Target, a DUF1937 family protein from Methylophaga (possibly a single domain of it): MIYIASPYSHKDPAVMQHRYEKVKEYTAYLMRIGAAAYSPIVHGHDIARSHELPTDWEFWKAHCLAMLRKADQMQVLKLPGWQESKGVQAEIEFCRLCGINIYYREMPGVSNG

Starting nanobody: QVQLVESGGRLVQTGGSLRLSCAASGDTSGVFLYGWFRQAPGKEREFVAAIFTDEDIAYYADSVAGRFTISRDNAKNTVALQMNSLKPEDTAIYYCAALRMSSSNKAKSYWGQGTQVTVSS

Structure prediction before any mutation:
Amino acid sequence: MIYIASPYSHKDPAVMQHRYEKVKEYTAYLMRIGAAAYSPIVHGHDIARSHELPTDWEFWKAHCLAMLRKADQMQVLKLPGWQESKGVQAEIEFCRLCGINIYYREMPGVSNG
Amino acid sequence: QVQLVESGGRLVQTGGSLRLSCAASGDTSGVFLYGWFRQAPGKEREFVAAIFTDEDIAYYADSVAGRFTISRDNAKNTVALQMNSLKPEDTAIYYCAALRMSSSNKAKSYWGQGTQVTVSS
């Protein structure tokens, strides 16, 4: 399974919604080409909203690292803010600790030129 | 800036029990996870157990679940691994590890030097 790390938590709910939509789009891209892909944000966003769970790293870290430990690789989706994200930085270092390969990815672009 | 020292590794018989300890020192204020890893001869280092510092939530590898227990001392600078029902395949060097998060959201890992556990048949 491929684990997708990306930034999520933000004081502005519109930014969190946008981050969710972008990683969902990326996750769909991987699934369309046949990968078993997992994003904790795609998994948890609607659960947190509909059942009033916190959206911060401190609440989700146990779930995220439990899933990441079982991954074959991690892909960091480089959405704006990924370098400052507690979650993304903790996940990167956990991969280094456990010997999980890390790849850095951009959103697949629609290019006309 | 975080130093980890393991102790308690020794020779034990199959079915026996052993308690490992890890003493943490230095700048431990940002540590959010402690873990135990092991490496048997000719194998890659593998995850054994981890515990979060703020909620004492623990995780275990499938191979040790139900037999091993990770815990933190109430002094907050020691981490223990209680190993029960030991098997020959548990023979390894056991390493303590820590993940620390800085106030600038930079994560860093630290390792101990390891302690040898040998389980005889």

The site lay on helices of the target, in two stretches. One ran from E58 through K61, A62, L65 and A66 to R69 and K70. The other ran from E84 to C98, with the nonpolar A90, F94 and L97 set among charged residues such as K86 and E93. The nanobody's CDR2 faced the first stretch, while CDR1, CDR3 and the framework residues F37 and W111 met the second. Residues are numbered sequentially along each chain, not by an antibody scheme.

All structures and effects on binding described here were computed, and none was measured. Each round was built on and compared with the parent sequence, meaning the best design up to that point.

## Round 1: L33D/L99S

The binder's L33, in CDR1, rested against the target's F94, and L99, in CDR3, lay across the target's E93, F94 and L97. Replacing them with aspartate and serine brought a large predicted loss, and the changes were dropped.

The variant could not be placed reliably on the target. Both leucines that covered F94 had become small polar residues, which are costly to bury against an aromatic ring. That probably explained the loss, though the share of each change was unknown.

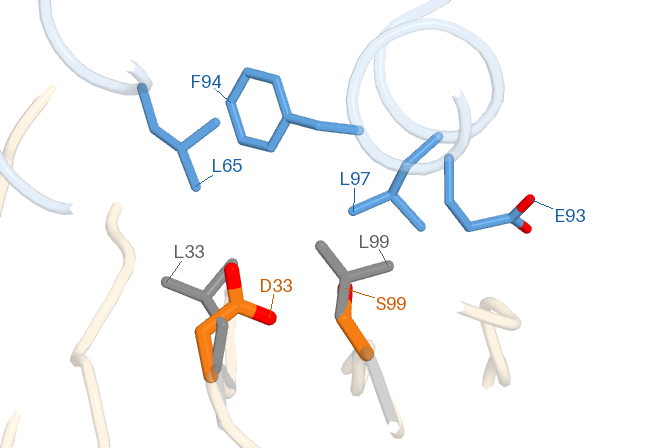
L33D/L99S overlaid on the parent's pose near the target's L65, E93, F94 and L97, with old side chains gray, new ones orange and target residues blue. In every panel, a dashed line is a polar contact in that particular model; some don't hold up in repeat predictions, and the text doesn't count them.

## Round 2: A107S/S109P

Two CDR3 residues touching the target's E93 were changed together. A107 leaned on it, while S109 both touched it and hydrogen-bonded to it through backbone and side chain. The calculation strongly disfavored the pair, so the parent sequence stood.

No dependable pose emerged. Proline has neither a backbone NH nor a hydroxyl to offer a glutamate, and it restricts the shape of a loop. It was the likelier culprit, but the serine at 107 could not be cleared.

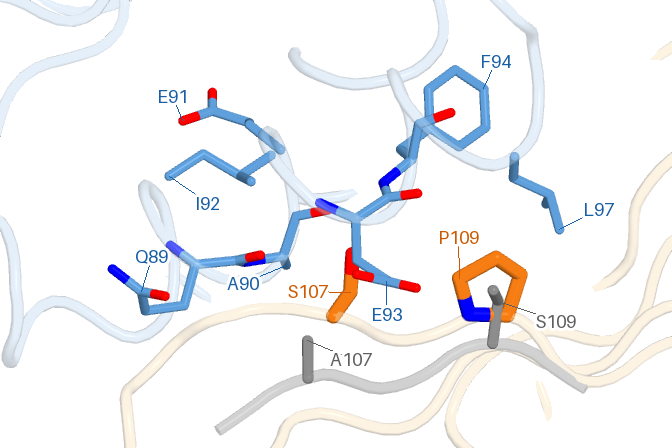
A107S/S109P overlaid on the parent's pose, with the target's Q89, A90, E93, F94 and L97 nearby.

## Round 3: F32Q

The ring of F32, in CDR1, sat on the target's A90. With glutamine in its place, the modelled interaction became much weaker, and the change was discarded.

The complex no longer had a well-defined arrangement. An alanine leaves a low, nonpolar spot on a helix that a broad ring can cover, and a flexible polar amide was presumably a poor substitute.

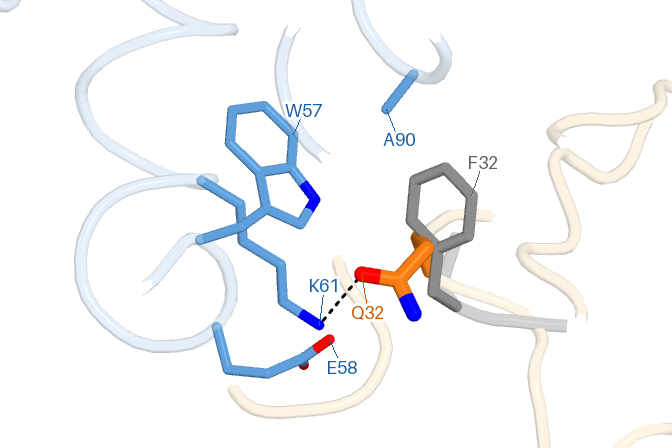
F32Q beside the target's W57, E58, K61 and A90.

## Round 4: F52R/L99F

F52, in CDR2, lay against the target's K61, A62 and L65, and L99 covered E93, F94 and L97. The predicted effect of installing arginine and phenylalanine was strongly negative, and neither was kept.

The position of the binder became uncertain. Arginine would bring a positive charge close to the target's K61, while a rigid ring at 99 might not fit the space that leucine filled. Either could have been enough.

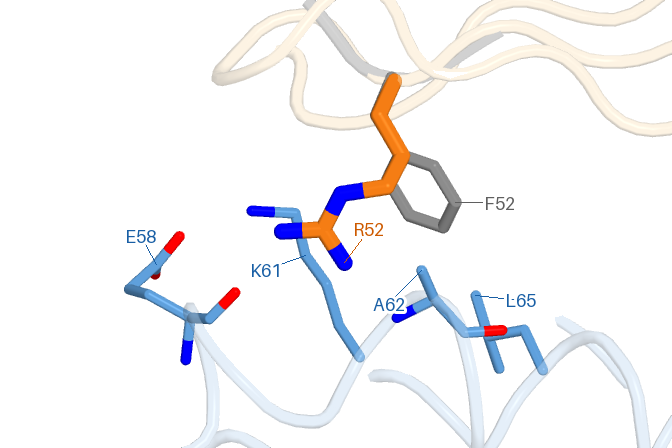
F52R overlaid on the parent's pose among the target's E58, K61, A62 and L65.

## Round 5: F32V

The binder's F32, over the target's A90, was this time exchanged for valine. A large predicted loss followed, leaving the parent sequence in place.

Again there was no trustworthy pose. Valine is nonpolar but short, so together with round 3 this suggested that hydrophobicity alone was not enough. The position seemed to need the reach and flat face of the ring.

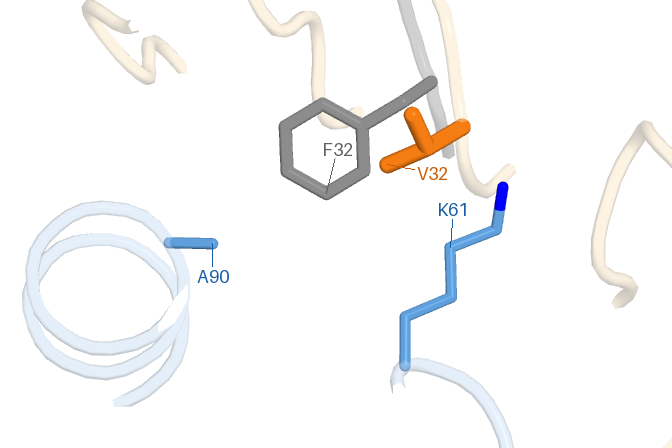
F32V with the target's K61 and A90.

## Round 6: I57M/A107N

I57, in CDR2, only grazed the target's A62, and A107 sat against the target's E93. Methionine and asparagine at these positions made the modelled interaction far weaker, and both were set aside.

The variant found no convincing placement. Asparagine may have been too large or too polar for the spot beside E93. Position 107 had now figured in two heavy predicted losses, but each time with a second change, so a need for alanine remained only a suspicion.

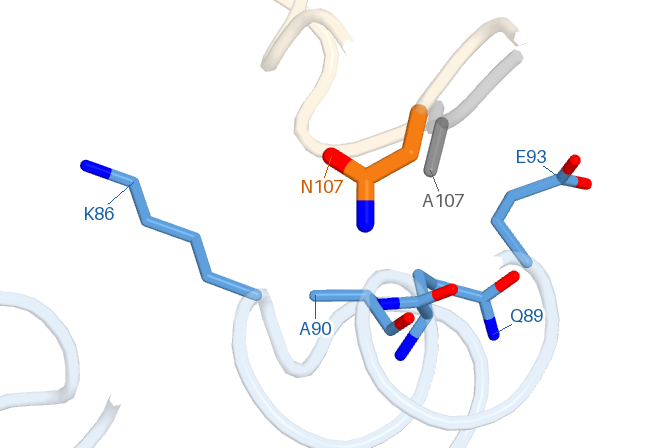
A107N near the target's K86, Q89, A90 and E93.

## Round 7: F52L

The binder's F52, which touched the target's K61, A62 and L65, was changed to leucine alone. The calculation favored this variant, and it became the parent sequence.

L52 stayed against K61 and A62 but no longer reached L65. The contacts therefore did not explain the predicted gain. Possibly the smaller, more flexible side chain let CDR2 settle more comfortably while still covering the same nonpolar spot.

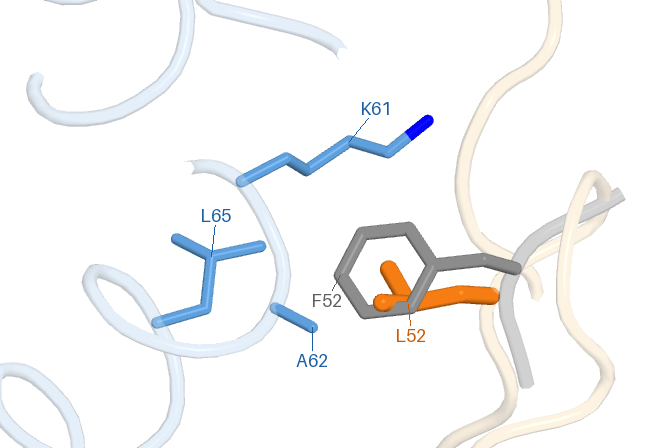
F52L facing the target's K61, A62 and L65.

## Round 8: E55I/L99G

E55, in CDR2, brushed the target's E58 and A62, while L99 spanned the target's E93, F94 and L97. Changing them to isoleucine and glycine had a large negative predicted effect, and the pair was not carried forward.

I55 made only slight contact with A62. G99 lost F94 and scarcely reached E93 or L97, although the binder's S109 now pressed on L97. A gap left by the missing leucine side chain was the most plausible cause, even if a contribution from I55 could not be excluded.

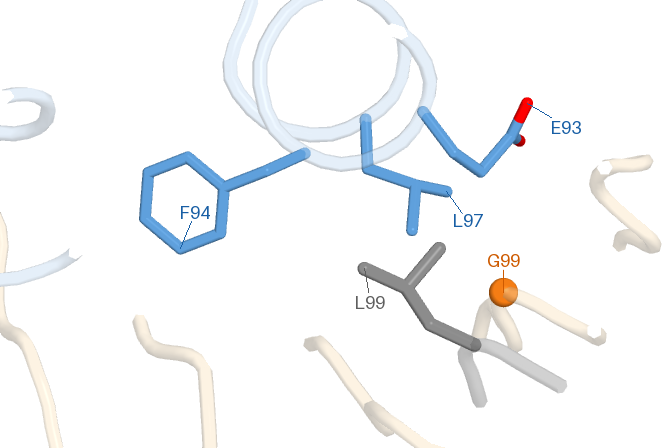
L99G opposite the target's E93, F94 and L97.

## Round 9: L52S

The binder's L52, resting on the target's K61 and A62, was shortened to serine. The modelled interaction weakened sharply, so leucine stayed.

S52 had no lasting contact with the target, and new packing of the binder's D54 against K61 did not compensate. Position 52 apparently needed enough nonpolar bulk to cover A62 and the hydrocarbon stem of K61, which leucine and phenylalanine had and serine lacked.

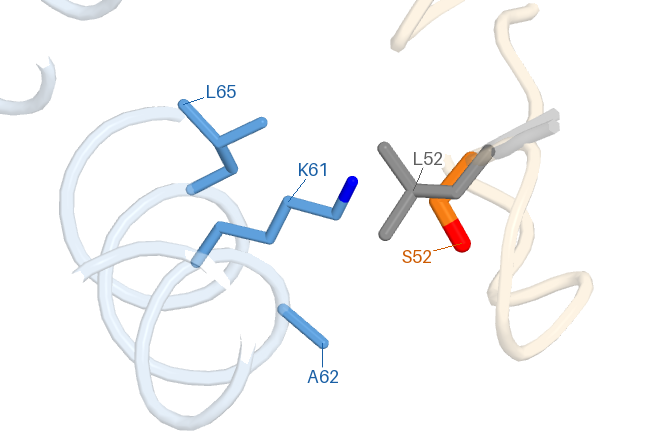
L52S with the target's K61, A62 and L65.

## Round 10: D54Q

D54, in CDR2, formed a salt bridge with the target's K61 but also lay near the like charge of the target's E58. Glutamine left the predicted binding essentially unchanged, and the parent sequence was retained.

Q54 merely skimmed E58, and the binder's E55 took over the salt bridge to K61. Relief of the repulsion and the presence of a stand-in partner probably offset the lost pairing.

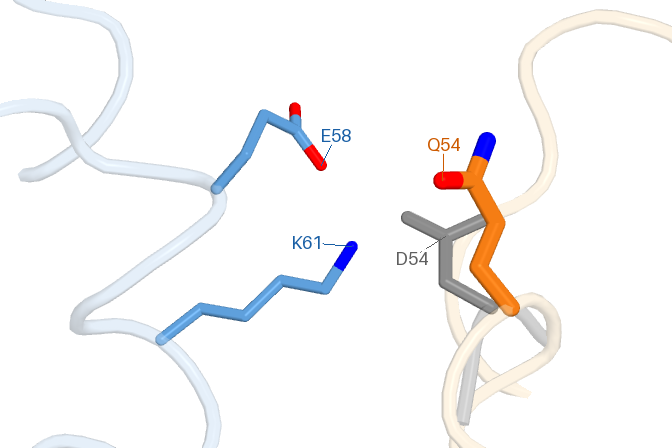
D54Q beside the target's E58 and K61.

## Round 11: N105Y

N105, in CDR3, hydrogen-bonded to the backbone of the target's E84 and lay against K86. Tyrosine was disfavored by the calculation and was not adopted.

Y105 kept the contact with K86 but lost the hydrogen bond. The short amide seemed to have the right length to reach the target's backbone, and a ring against the lysine did not make up for it.

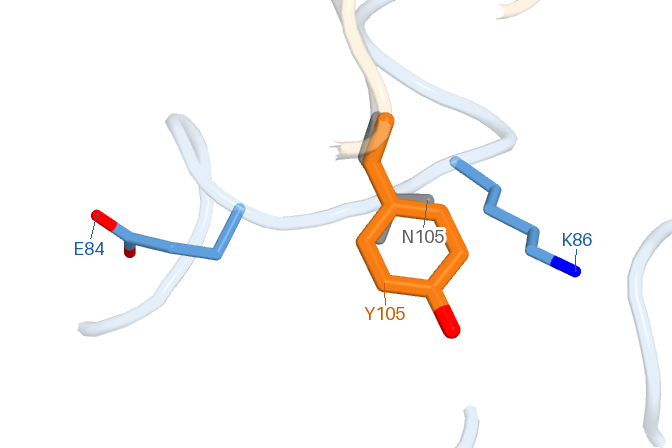
N105Y near the target's E84 and K86.

## Round 12: E55S

The binder's E55, in light contact with the target's E58 and A62, was replaced by serine. The result was a predicted gain, and E55S joined F52L in the parent sequence.

S55 made no persistent contact with the target, so the benefit likely came from what was removed. The glutamate had placed a negative charge near the target's E58 and next to the binder's own D54, which was already available to pair with K61.

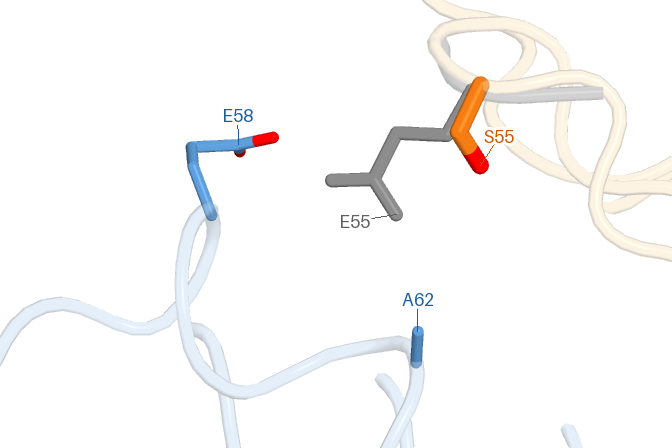
E55S with the target's E58 and A62.

## Round 13: L52F/I57V

In CDR2, L52 sat on the target's K61 and A62, and I57 just reached A62. Restoring phenylalanine at 52 while trimming 57 to valine weakened the modelled interaction, and the parent sequence held.

F52 regained the target's L65, and V57 lost steady touch with the target. The result agreed with the preference for leucine in round 7, although the effect of the valine was not separated out.

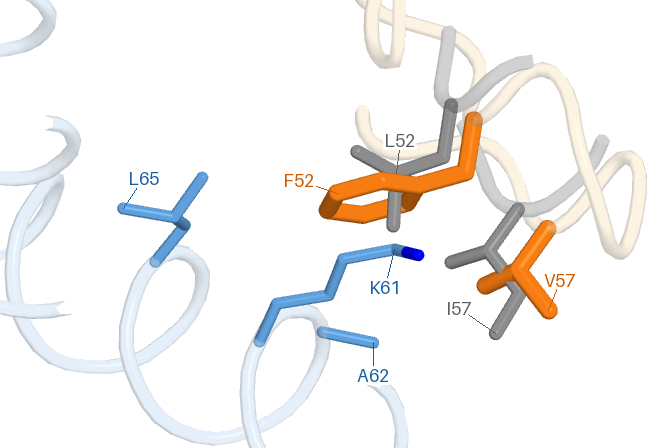
L52F/I57V across from the target's K61, A62 and L65.

## Round 14: A97Y

A97, at the base of the binder's CDR3, made only glancing contact with the target's L97 in the current parent. Tyrosine there produced a large predicted loss and was rejected.

Y97 did pack against L97, so the contacts alone did not account for the outcome. The binder's F37, L99 and W111 had surrounded that leucine from the start, and a bulky ring may have crowded them or disturbed the base of the loop.

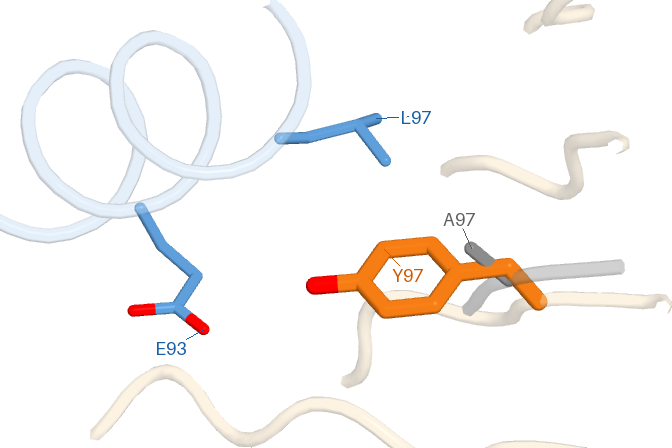
A97Y next to the target's E93 and L97.

## Round 15: I57V/S109H

I57 in CDR2 lightly touched the target's A62, and S109 in CDR3 held the target's E93 through packing and hydrogen bonds. With valine and histidine, the predicted effect was positive, and both entered the parent sequence.

H109 preserved the backbone and side-chain hydrogen bonds to E93 and also reached the target's L97, against which the binder's A97 now sat more closely. V57 had no steady contact. The histidine offered the readier explanation, since it combined polar bonding with added packing, but neither change was tried alone.

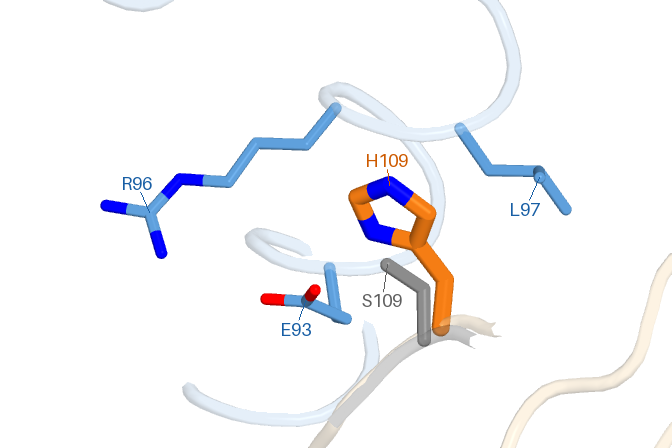
S109H with the target's E93, R96 and L97.

## Round 16: L33V

The binder's L33, lying against the target's F94, was shortened to valine. The calculation disfavored this by a wide margin, and leucine was kept.

V33 no longer reached F94 and only brushed the target's L65, while the binder's L52 lost its packing on K61. Losing a single carbon and moving the branch toward the backbone thus appeared to unsettle CDR2 as well. Both shorter residues tried here, aspartate and valine, were consistent with a need for leucine's reach.

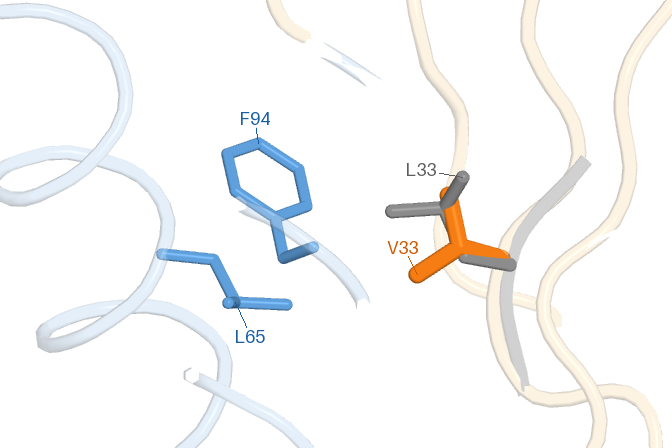
L33V near the target's L65 and F94.

## The resulting design

The best design was the parent sequence from round 15, carrying F52L/E55S/I57V/S109H: QVQLVESGGRLVQTGGSLRLSCAASGDTSGVFLYGWFRQAPGKEREFVAAILTDSDVAYYADSVAGRFTISRDNAKNTVALQMNSLKPEDTAIYYCAALRMSSSNKAKHYWGQGTQVTVSS

Its modelled interaction was much stronger than that of the starting nanobody, and the interface was predicted with confidence. Beside CDR2, the binder's Y59 hydrogen-bonded to the backbone of the target's A62 and lay on A66 and R69. The framework added a backbone hydrogen bond from Y60 to the target's R69 and a salt bridge from D62 to the target's K70.

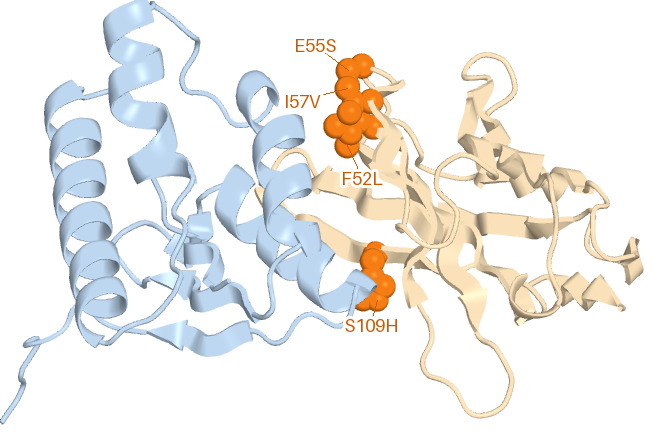
The whole final complex, with the target pale blue, the binder pale orange and the side chains that differ from the start as orange spheres.

## What this target wants from a binder

The predictions favored closely fitted nonpolar cover for the target's A90, F94 and L97. On the binder, that meant an aromatic ring at 32, leucine at 33 and a small residue at 97, with F37 and W111, never varied, also enclosing the target's L97. Leucine at 99 and alanine at 107 looked worth keeping, though they were changed only in pairs.

Around this patch, the calculation favored polar groups of the right length: asparagine at 105 for the backbone of the target's E84, and a residue at 109 that could hydrogen-bond to E93, with histidine also covering L97. Facing the target's K61 and A62, it preferred a medium-sized nonpolar side chain at 52 and a small neutral one at 55, while 54 accepted aspartate or glutamine when E55 could stand in.

The predictions argued against shrinking the nonpolar residues at 32 and 33 or making them polar, against serine at 52, against bulk at 97 or 105, against a second acid near the target's E58 and, less certainly, against proline at 109. Added contact was not in itself a predicted gain, and fit appeared to matter more.